Student: The target is the Transposase IS200-like domain-containing protein from Candidatus Roizmanbacteria.

Target sequence: MPTRKDIFINCREFHIFDRTLEDHDIFNDLKIWEMFLGAVKYYSYYIKVSFSDYRRMKENDRHVIVKHEMIKANKLVDIEYHMGMPNHYHFILKQLQDNGVIHCMSRALNSITRYYNRRHKRKGPIFLPQFRSVAILSAEQLVRTSGYIHLNPWKSGLVSSLQGLINYPTSSLGIYVGVKGSTWLRTEPVMRHFHYSGIEYKKYLIGKGISE

Starting minibinder: RVFDVTNPEDLEEAADEMVEFQLGDPVTFTASSGETYKLPAGSDKVSPEEKQLFKEHVKAMLL

Folding the sequences together gives this model.
């Protein structure tokens, strides 16, 4: 019998993650990662037009979608964090409307699966069934989760320094530390605890054991 | 599945899930003792003792 623990709740953050089948390193191709992230951003709004159809539209038709559909009233989730390890992904999403996390992720995963399969001339699923999630229930948990996941490329031996982490191309860390801007990533829930200082956030990560 | 780590049973299950998830790749972590461990990819290649230390590291992050 499902419990309330199996339900995504509005106004709450969730750590969302899953792994590719057979540990395929699909996100080493940055076009795949950027297409996936683009799909997650697109489906963070309730929009009936598919992402692939949207991408094929002429600029004027896309502008109509942006102006009338990518609006606050249609926002299903806020995206607070992203990371693309070669064979798995992490997001922190805040659900804003009923079923927002499921709608966003299901449509984004279907979109990238179709795109990847076409690009690589294959069939079938790419991800394990059912993405995993952990509810984030406090500001302290949110901060710890953000730091833990930002450190993953270092923990896995893909980079050897904090600068390597900041430059990791699929990571939101560059936005958190202020070396990149963003019009859509909501860093404020974490960064308010660091006085919106990239230097303070970097010191926090160094305290977890990574070197400059 | 959505885990609520304020529930002790969910904490244990979430930690087990995340350990198995992360051991799909090599992982380096520092235990509470201060000792650094480098674990190979593959949960079946990690000793039960090392896996338990990593689980405690994961639980500290979840809490």
């Amino acid at each position: 019998m499902p419990t309330r623990k199996d339900i995504f709740i509005n106004c709450r953050e969730f750590h969302i993650f899953d792994r590719t089948l057979e540990d395929h390193d699909i996100f080493n191709d940055l076009k795949i990662w950027e297409m996936f992230l683009g799909a997650v951003k697109y489906y963070s709004y309730y929009i009936k037009v598919s992402f692939s159809d949207y991408r094929r539209m002429k600029e004027n038709d896309r502008h109509v979608i942006v102006k009338h559909e990518m609006i606050k009233a249609n926002k299903l989730v806020d995206i607070e964090y992203h990371m693309g390890m070669p064979n798995h992904y992490h997001f922190i999403l805040k659900q804003l409307q009923d079923n927002g996390v499921i709608h966003c992720m299901s449509r984004a995963l279907n979109s990238i699966t179709r795109y990847y399969n076409r690009r690589h001339k294959r069939k079938g699923p790419i991800f394990l069934p059912q993405f995993r999630s952990v509810a984030i229930l406090s500001a302290e948990q949110l901060v710890r989760t953000s730091g833990y996941i930002h450190l993953n490329p270092w923990k896995s031996g893909l980079v050897s320094s904090l600068q390597g982490l900041i430059n990791y191309p699929t990571s939101s860390l560059g936005i958190y530390v202020g070396v990149k801007g963003s019009t859509w990533l909501r860093t404020e829930p974490v960064m308010r605890h660091f006085h919106y200082s990239g230097i303070e956030y970097k010191k926090y990560l160094i305290g977890k054991g990574i070197s400059e | 599945r959505v885990f609520d780590v304020t529930n002790p049973e969910d904490l244990e299950e979430a930690a087990d899930e995340m350990v198995e998830f992360q051991l799909g790749d090599p992982v380096t972590f520092t235990a509470s003792s201060g000792e650094t461990y480098k674990l190979p990819a593959g949960s079946d290649k990690v000793s039960p003792e090392e896996k338990q230390l990593f689980k405690e590291h994961v639980k500290a992050m979840l809490l």

Tutor: All the structures and binding outcomes here are computed predictions rather than measurements.

Student: What is your verdict on changing the binder's R to M at position 1 and P to A at position 26: a help, a hindrance, or neither?

Tutor: A hindrance to predicted binding, so the starting sequence remains the working design. Both loop positions keep their backbone hydrogen bonds, to target S133 and S156 respectively, and M1 adds one to target D6. Binder F21 loses contact with target R132, but neither mutation is clearly to blame.

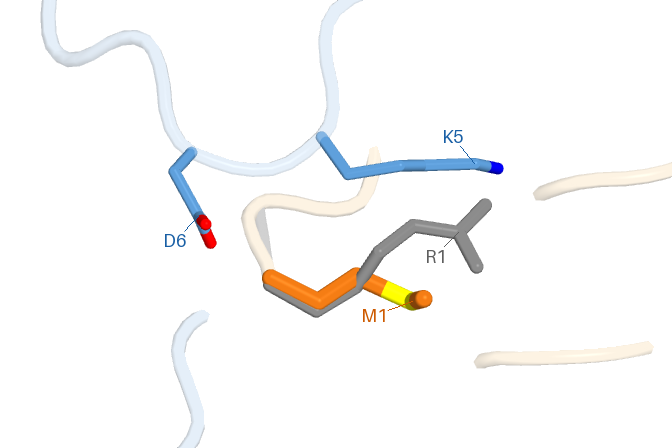
R to M at position 1 near target K5 and D6, with the old side chain gray, the new one orange and target residues blue. Dashes in these pictures mark polar contacts in a single prediction; a bond that most other predictions lack is treated as absent in the text.

Student: Do F to N at position 3 and D to T at position 25 raise, lower, or preserve binding?

Tutor: They lower it sharply in the prediction, and the binder can no longer be placed reliably. Binder F3 lies against target V134, while binder D25 forms a salt bridge with target R19 and hydrogen bonds with N87 and H88. Losing either the ring or the charge could be responsible.

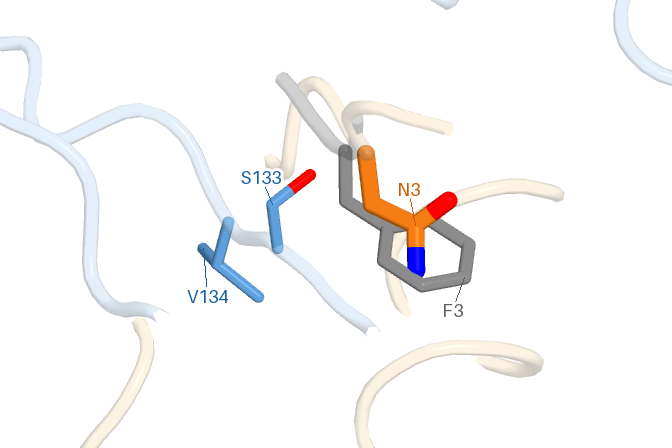
F to N at position 3, with target S133 and V134.

Student: Categorise E to K at position 35: affinity-enhancing, affinity-reducing, or affinity-neutral.

Tutor: Affinity-neutral, as modelled, and it is not kept. Neither side chain has a lasting target contact from this spot in the binder's second strand, which probably explains why reversing the charge matters so little.

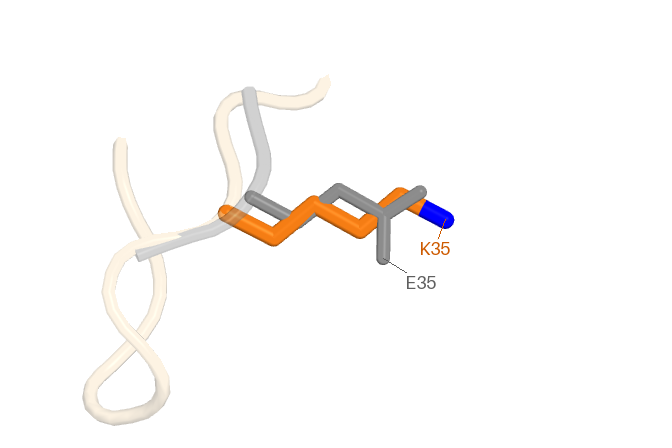
E to K at position 35, with no target residue near enough to draw.

Student: What is your best estimate for Q to E at position 22 with L to T at position 63?

Tutor: Binding strengthens, by this estimate, and both enter the working design. In the binder's first helix, E22 touches and hydrogen-bonds to target Y148 as glutamine does, and terminal T63 keeps the backbone bond to target R144. Binder H57 trades its bond to target K155 for contact with Y148. An acid may suit the nearby lysine, but neither mutation is tested alone.

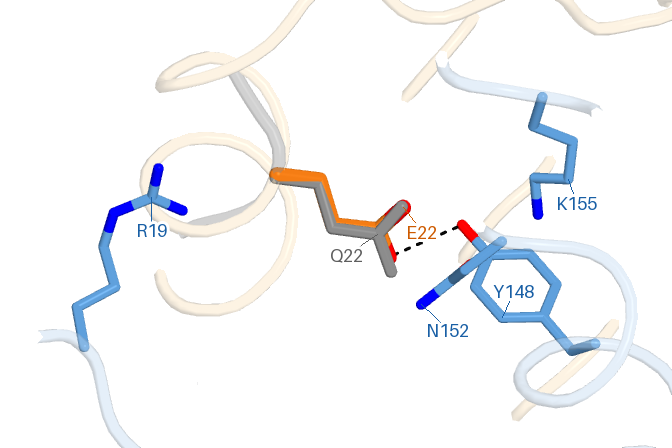
Q to E at position 22, among target R19, Y148, N152 and K155.

Student: Is T to Q at position 28 with M to D at position 61 an upgrade over the working design?

Tutor: No, it's a large predicted downgrade. Binder M61, in the second helix, rests against target R144, T145 and Y148. Aspartate retains only Y148 of these, though it gains salt bridges with target K155 and K208. In the first strand, Q28 keeps the backbone bond to target K155 and adds W154. The new charge pairs may not repay the lost nonpolar contact, although Q28 could share the blame.

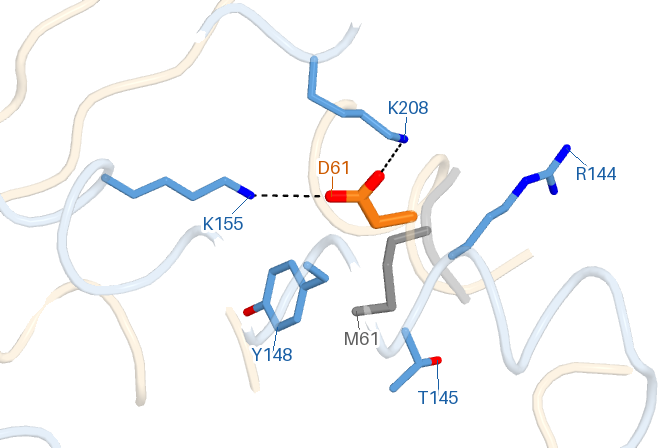
M to D at position 61, with target R144, T145, Y148, K155 and K208.

Student: Is D to N at position 25 a help, a hindrance, or neither?

Tutor: A hindrance to computed binding. The neutral amide keeps this loop's hydrogen bond to target N87 but gives up the salt bridge with R19, and binder F21 loses its backbone bond to that arginine too. The charge appears useful in this design.

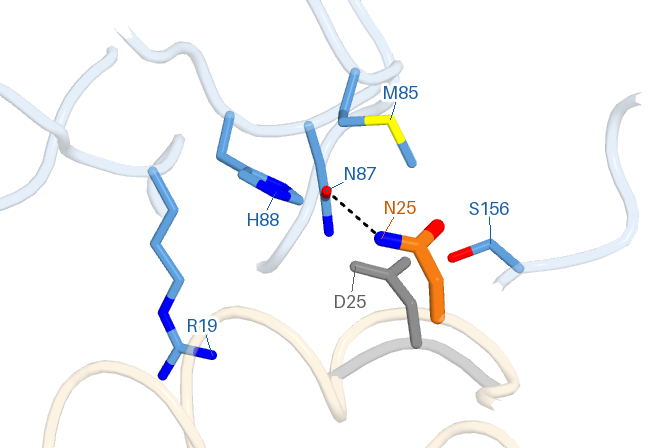
D to N at position 25, with target R19, M85, N87, H88 and S156.

Student: Do F to V at position 3 and A to V at position 60 raise, lower, or preserve binding?

Tutor: They are predicted to lower it greatly. V3 still pairs with the backbone of target S133 and A135 and touches V134, and V60 still bonds to target R144. However, binder R1 loses its backbone pairing with target S133, and binder T6 leaves target L137. Valine may be too small at position 3, or its branching may suit the helix poorly at 60.

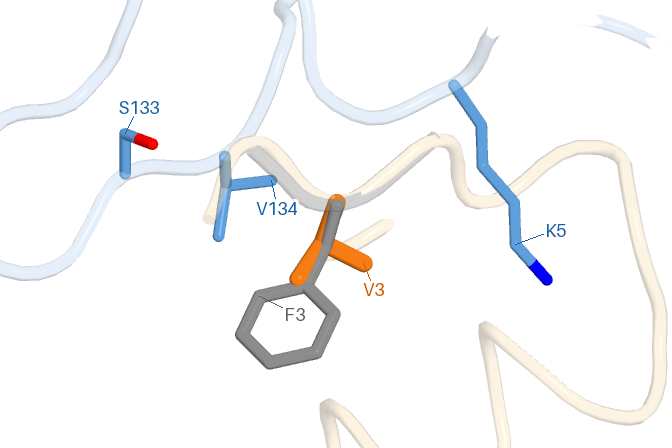
F to V at position 3, beside target K5, S133 and V134.

Student: How would you categorise M to Y at position 61 with T to E at position 63?

Tutor: Affinity-reducing, by prediction. Tyrosine touches target R144, Y148 and K208 but lacks methionine's T145 contact and backbone bond to R144, and binder H57 comes away from target Y148. E63 bonds through its backbone as before. A rigid ring may fit less well than flexible methionine, though the two effects are not separated.

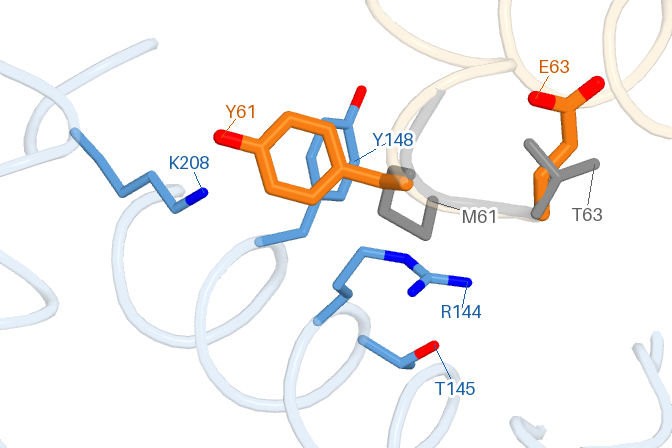
M to Y at position 61 and T to E at position 63, with target R144, T145, Y148 and K208.

Student: Would you estimate that A to P at position 60 strengthens, weakens or preserves binding?

Tutor: Weakens, by this estimate. The backbone bond to target R144 survives, but binder F21 and D25 lose their hydrogen bond and salt bridge to target R19. Proline lacks the amide hydrogen a helix uses, so it may distort the second helix and shift distant contacts.

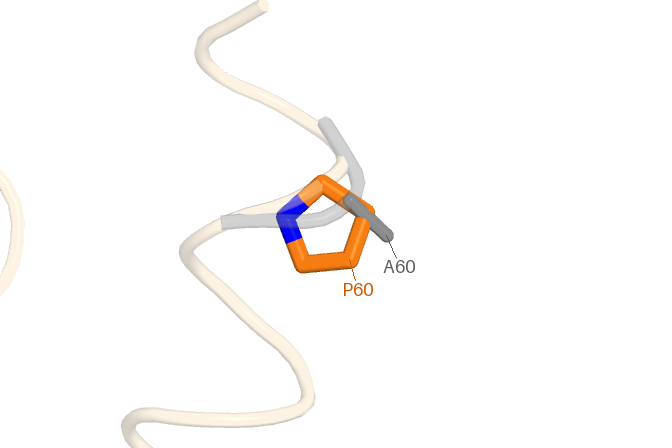
A to P at position 60, with no target residue close enough to show.

Student: Is F to L at position 21 an upgrade?

Tutor: Yes, it's a predicted upgrade, and it joins the working design. From the first helix, phenylalanine touches target F17, D18, R19, H88, H90 and R132. Leucine keeps F17, D18 and H88, while binder M18 now reaches target H15 and H90, and binder E17 meets target F17. The smaller hydrophobic side chain may let the helix settle better on the target's strands, even though binder D25 loses its links to target R19 and N87.

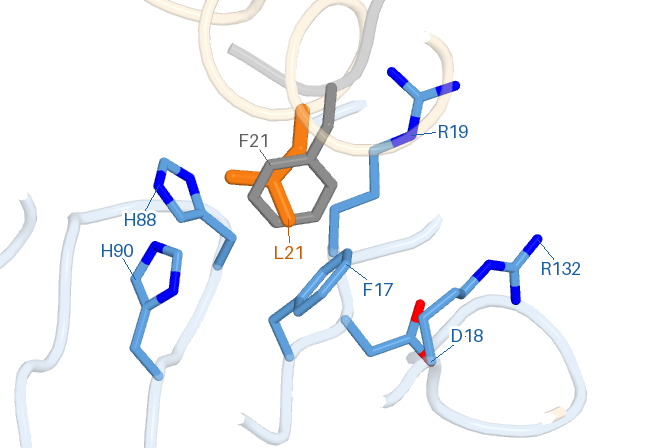
F to L at position 21, with target F17, D18, R19, H88, H90 and R132.

Student: What is your verdict on R to L at position 1 with F to Y at position 3?

Tutor: Neither help nor hindrance, really, in the prediction, so neither is kept. L1 preserves the backbone bonds to target S133. Y3, like phenylalanine, lies against target R132 and V134 and pairs with S133 and A135, suggesting that either ring can serve.

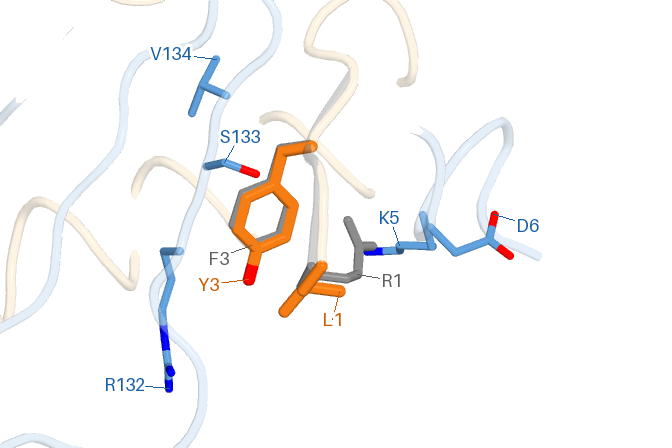
F to Y at position 3 and R to L at position 1, with target K5, D6, R132, S133 and V134.

Student: What do E to T at position 20 and V to P at position 58 do to binding?

Tutor: They lower it steeply, as computed, with no trustworthy bound arrangement. In the working design, E20 makes a backbone bond to target R19 and V58 only grazes target Y148. Both sit in helices, which threonine and especially proline tend to destabilise, so the damage may be to the fold.

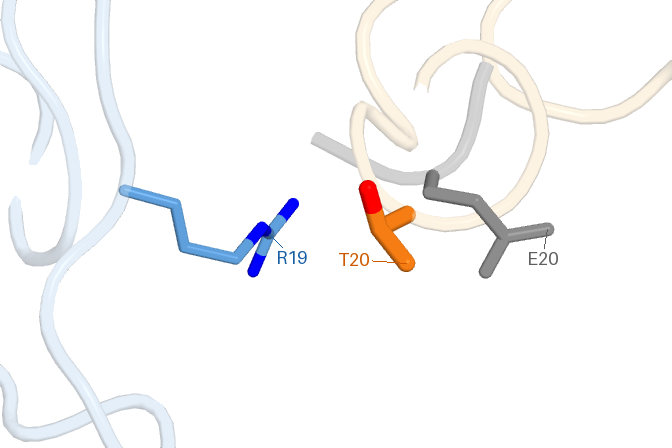
E to T at position 20, beside target R19.

Student: Which category fits R to G at position 1?

Tutor: Affinity-neutral in the model, so arginine stays. Glycine removes a positive charge close to target K5, but swaps the backbone bonds to target S133 for one to D6. Binder V2 also gains contact with target A135. These gains and losses may cancel.

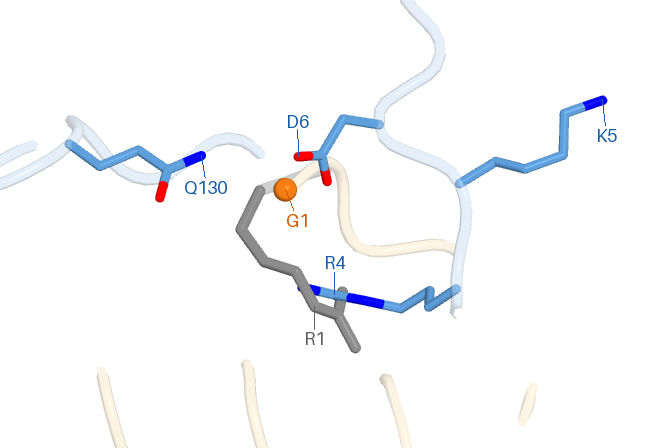
R to G at position 1, with target R4, K5, D6 and Q130.

Student: What is your estimate for T to P at position 6?

Tutor: Binding weakens greatly, by this estimate, and the binder's placement becomes uncertain. T6 only brushes target L137, so that contact hardly explains it. Proline might bend the loop that presents binder V2 and F3 to the target.

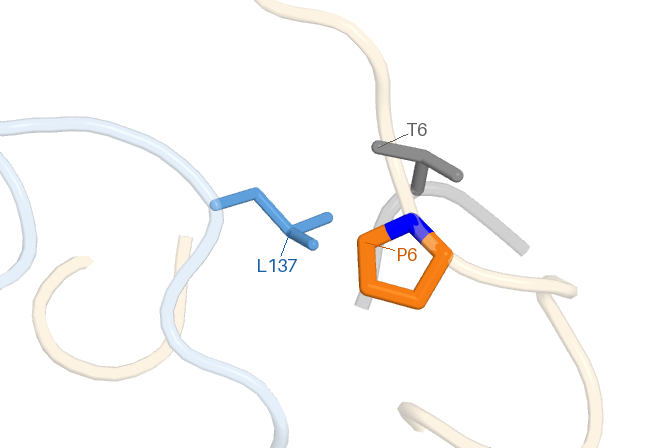
T to P at position 6, near target L137.

Student: Is M to F at position 18 with T to D at position 28 an upgrade?

Tutor: No, it's a predicted downgrade. F18 keeps methionine's contacts with target H15, F17 and H90 and adds Y148 and I149, while D28 retains the backbone bond to target K155. But binder E22 loses its salt bridge with K155 and no longer lies against Y148. The ring may crowd E22, or the new acid may disturb its pairing with the lysine.

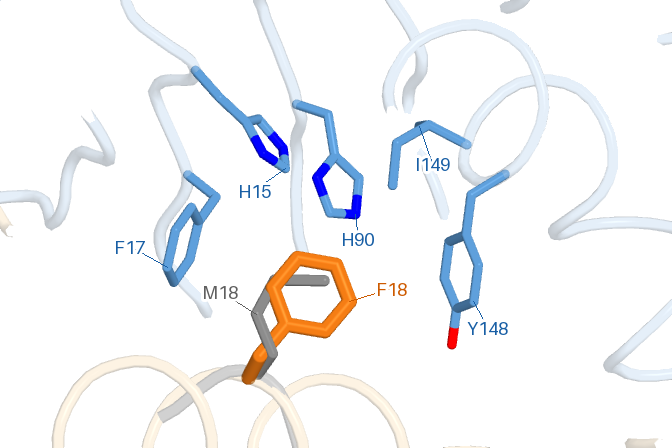
M to F at position 18, with target H15, F17, H90, Y148 and I149.

Student: Is R to G at position 1 together with D to N at position 25 a help, a hindrance, or neither?

Tutor: A help to predicted binding, and both are carried forward. G1 again removes the charge near target K5 and bonds to target D6. With leucine at position 21, D25 has no salt bridge to target R19 and only skims the surface, whereas N25 hydrogen-bonds to target N87. Since glycine alone changes little, asparagine seems to contribute, perhaps jointly with it. Unlike in the earlier variant, it has no salt bridge to sacrifice.

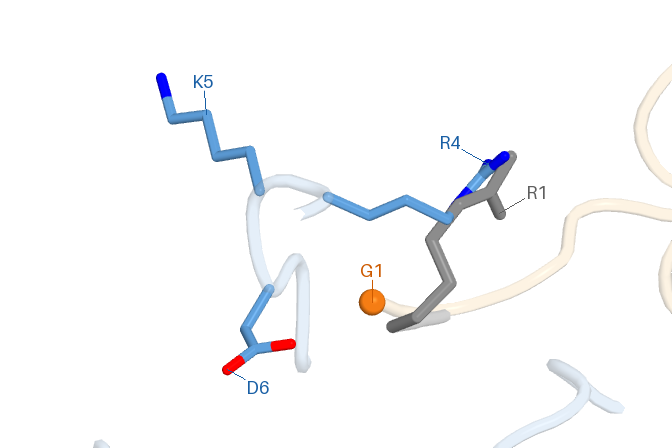
R to G at position 1, beside target R4, K5 and D6.

Student: Do E to R at position 13 and T to S at position 63 raise, lower, or preserve binding?

Tutor: They are expected to preserve it, and are not adopted. In the first helix, R13 gives up glutamate's salt bridge with target R4 and finds no stable partner, while S63 keeps the backbone bond to target R144. That salt bridge appears dispensable.

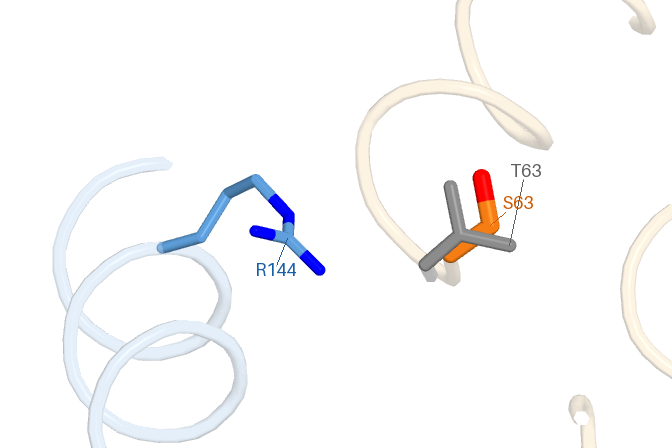
T to S at position 63, with target R144.

Student: Which design is best overall?

Tutor: The one carrying Q to E at position 22, L to T at position 63, F to L at position 21, R to G at position 1 and D to N at position 25. It is predicted to bind far better than the start, with a confidently modelled interface.

Final sequence: GVFDVTNPEDLEEAADEMVELELGNPVTFTASSGETYKLPAGSDKVSPEEKQLFKEHVKAMLT

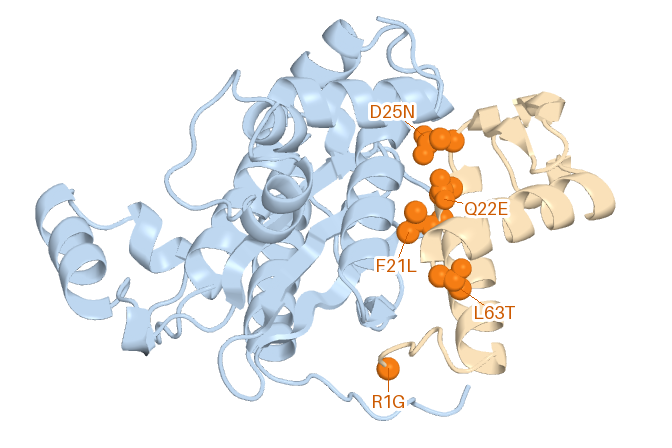
The final complex, with the target pale blue, the binder pale orange and side chains that differ from the start as orange spheres.

Student: What does this target want from a binder?

Tutor: The predictions favor an aromatic residue at binder position 3, its backbone paired with target S133 and A135, next to a nonpolar V2. They favor medium-sized hydrophobic side chains at 18 and 21 over target F17, and methionine at 61 against target T145 and Y148. The favored polar contacts are glutamate at 22, facing target Y148 and K155, and asparagine at 25, facing target N87, although aspartate does better there while it can reach target R19. Positions 1 and 63 bond through the backbone and appear more tolerant.

The predictions argue against proline at 6 or in the second helix. Less certainly, because the mutations come in pairs, they also disfavor small residues at 3, a ring at 18, and an acid or a ring at 61, even where these add contacts.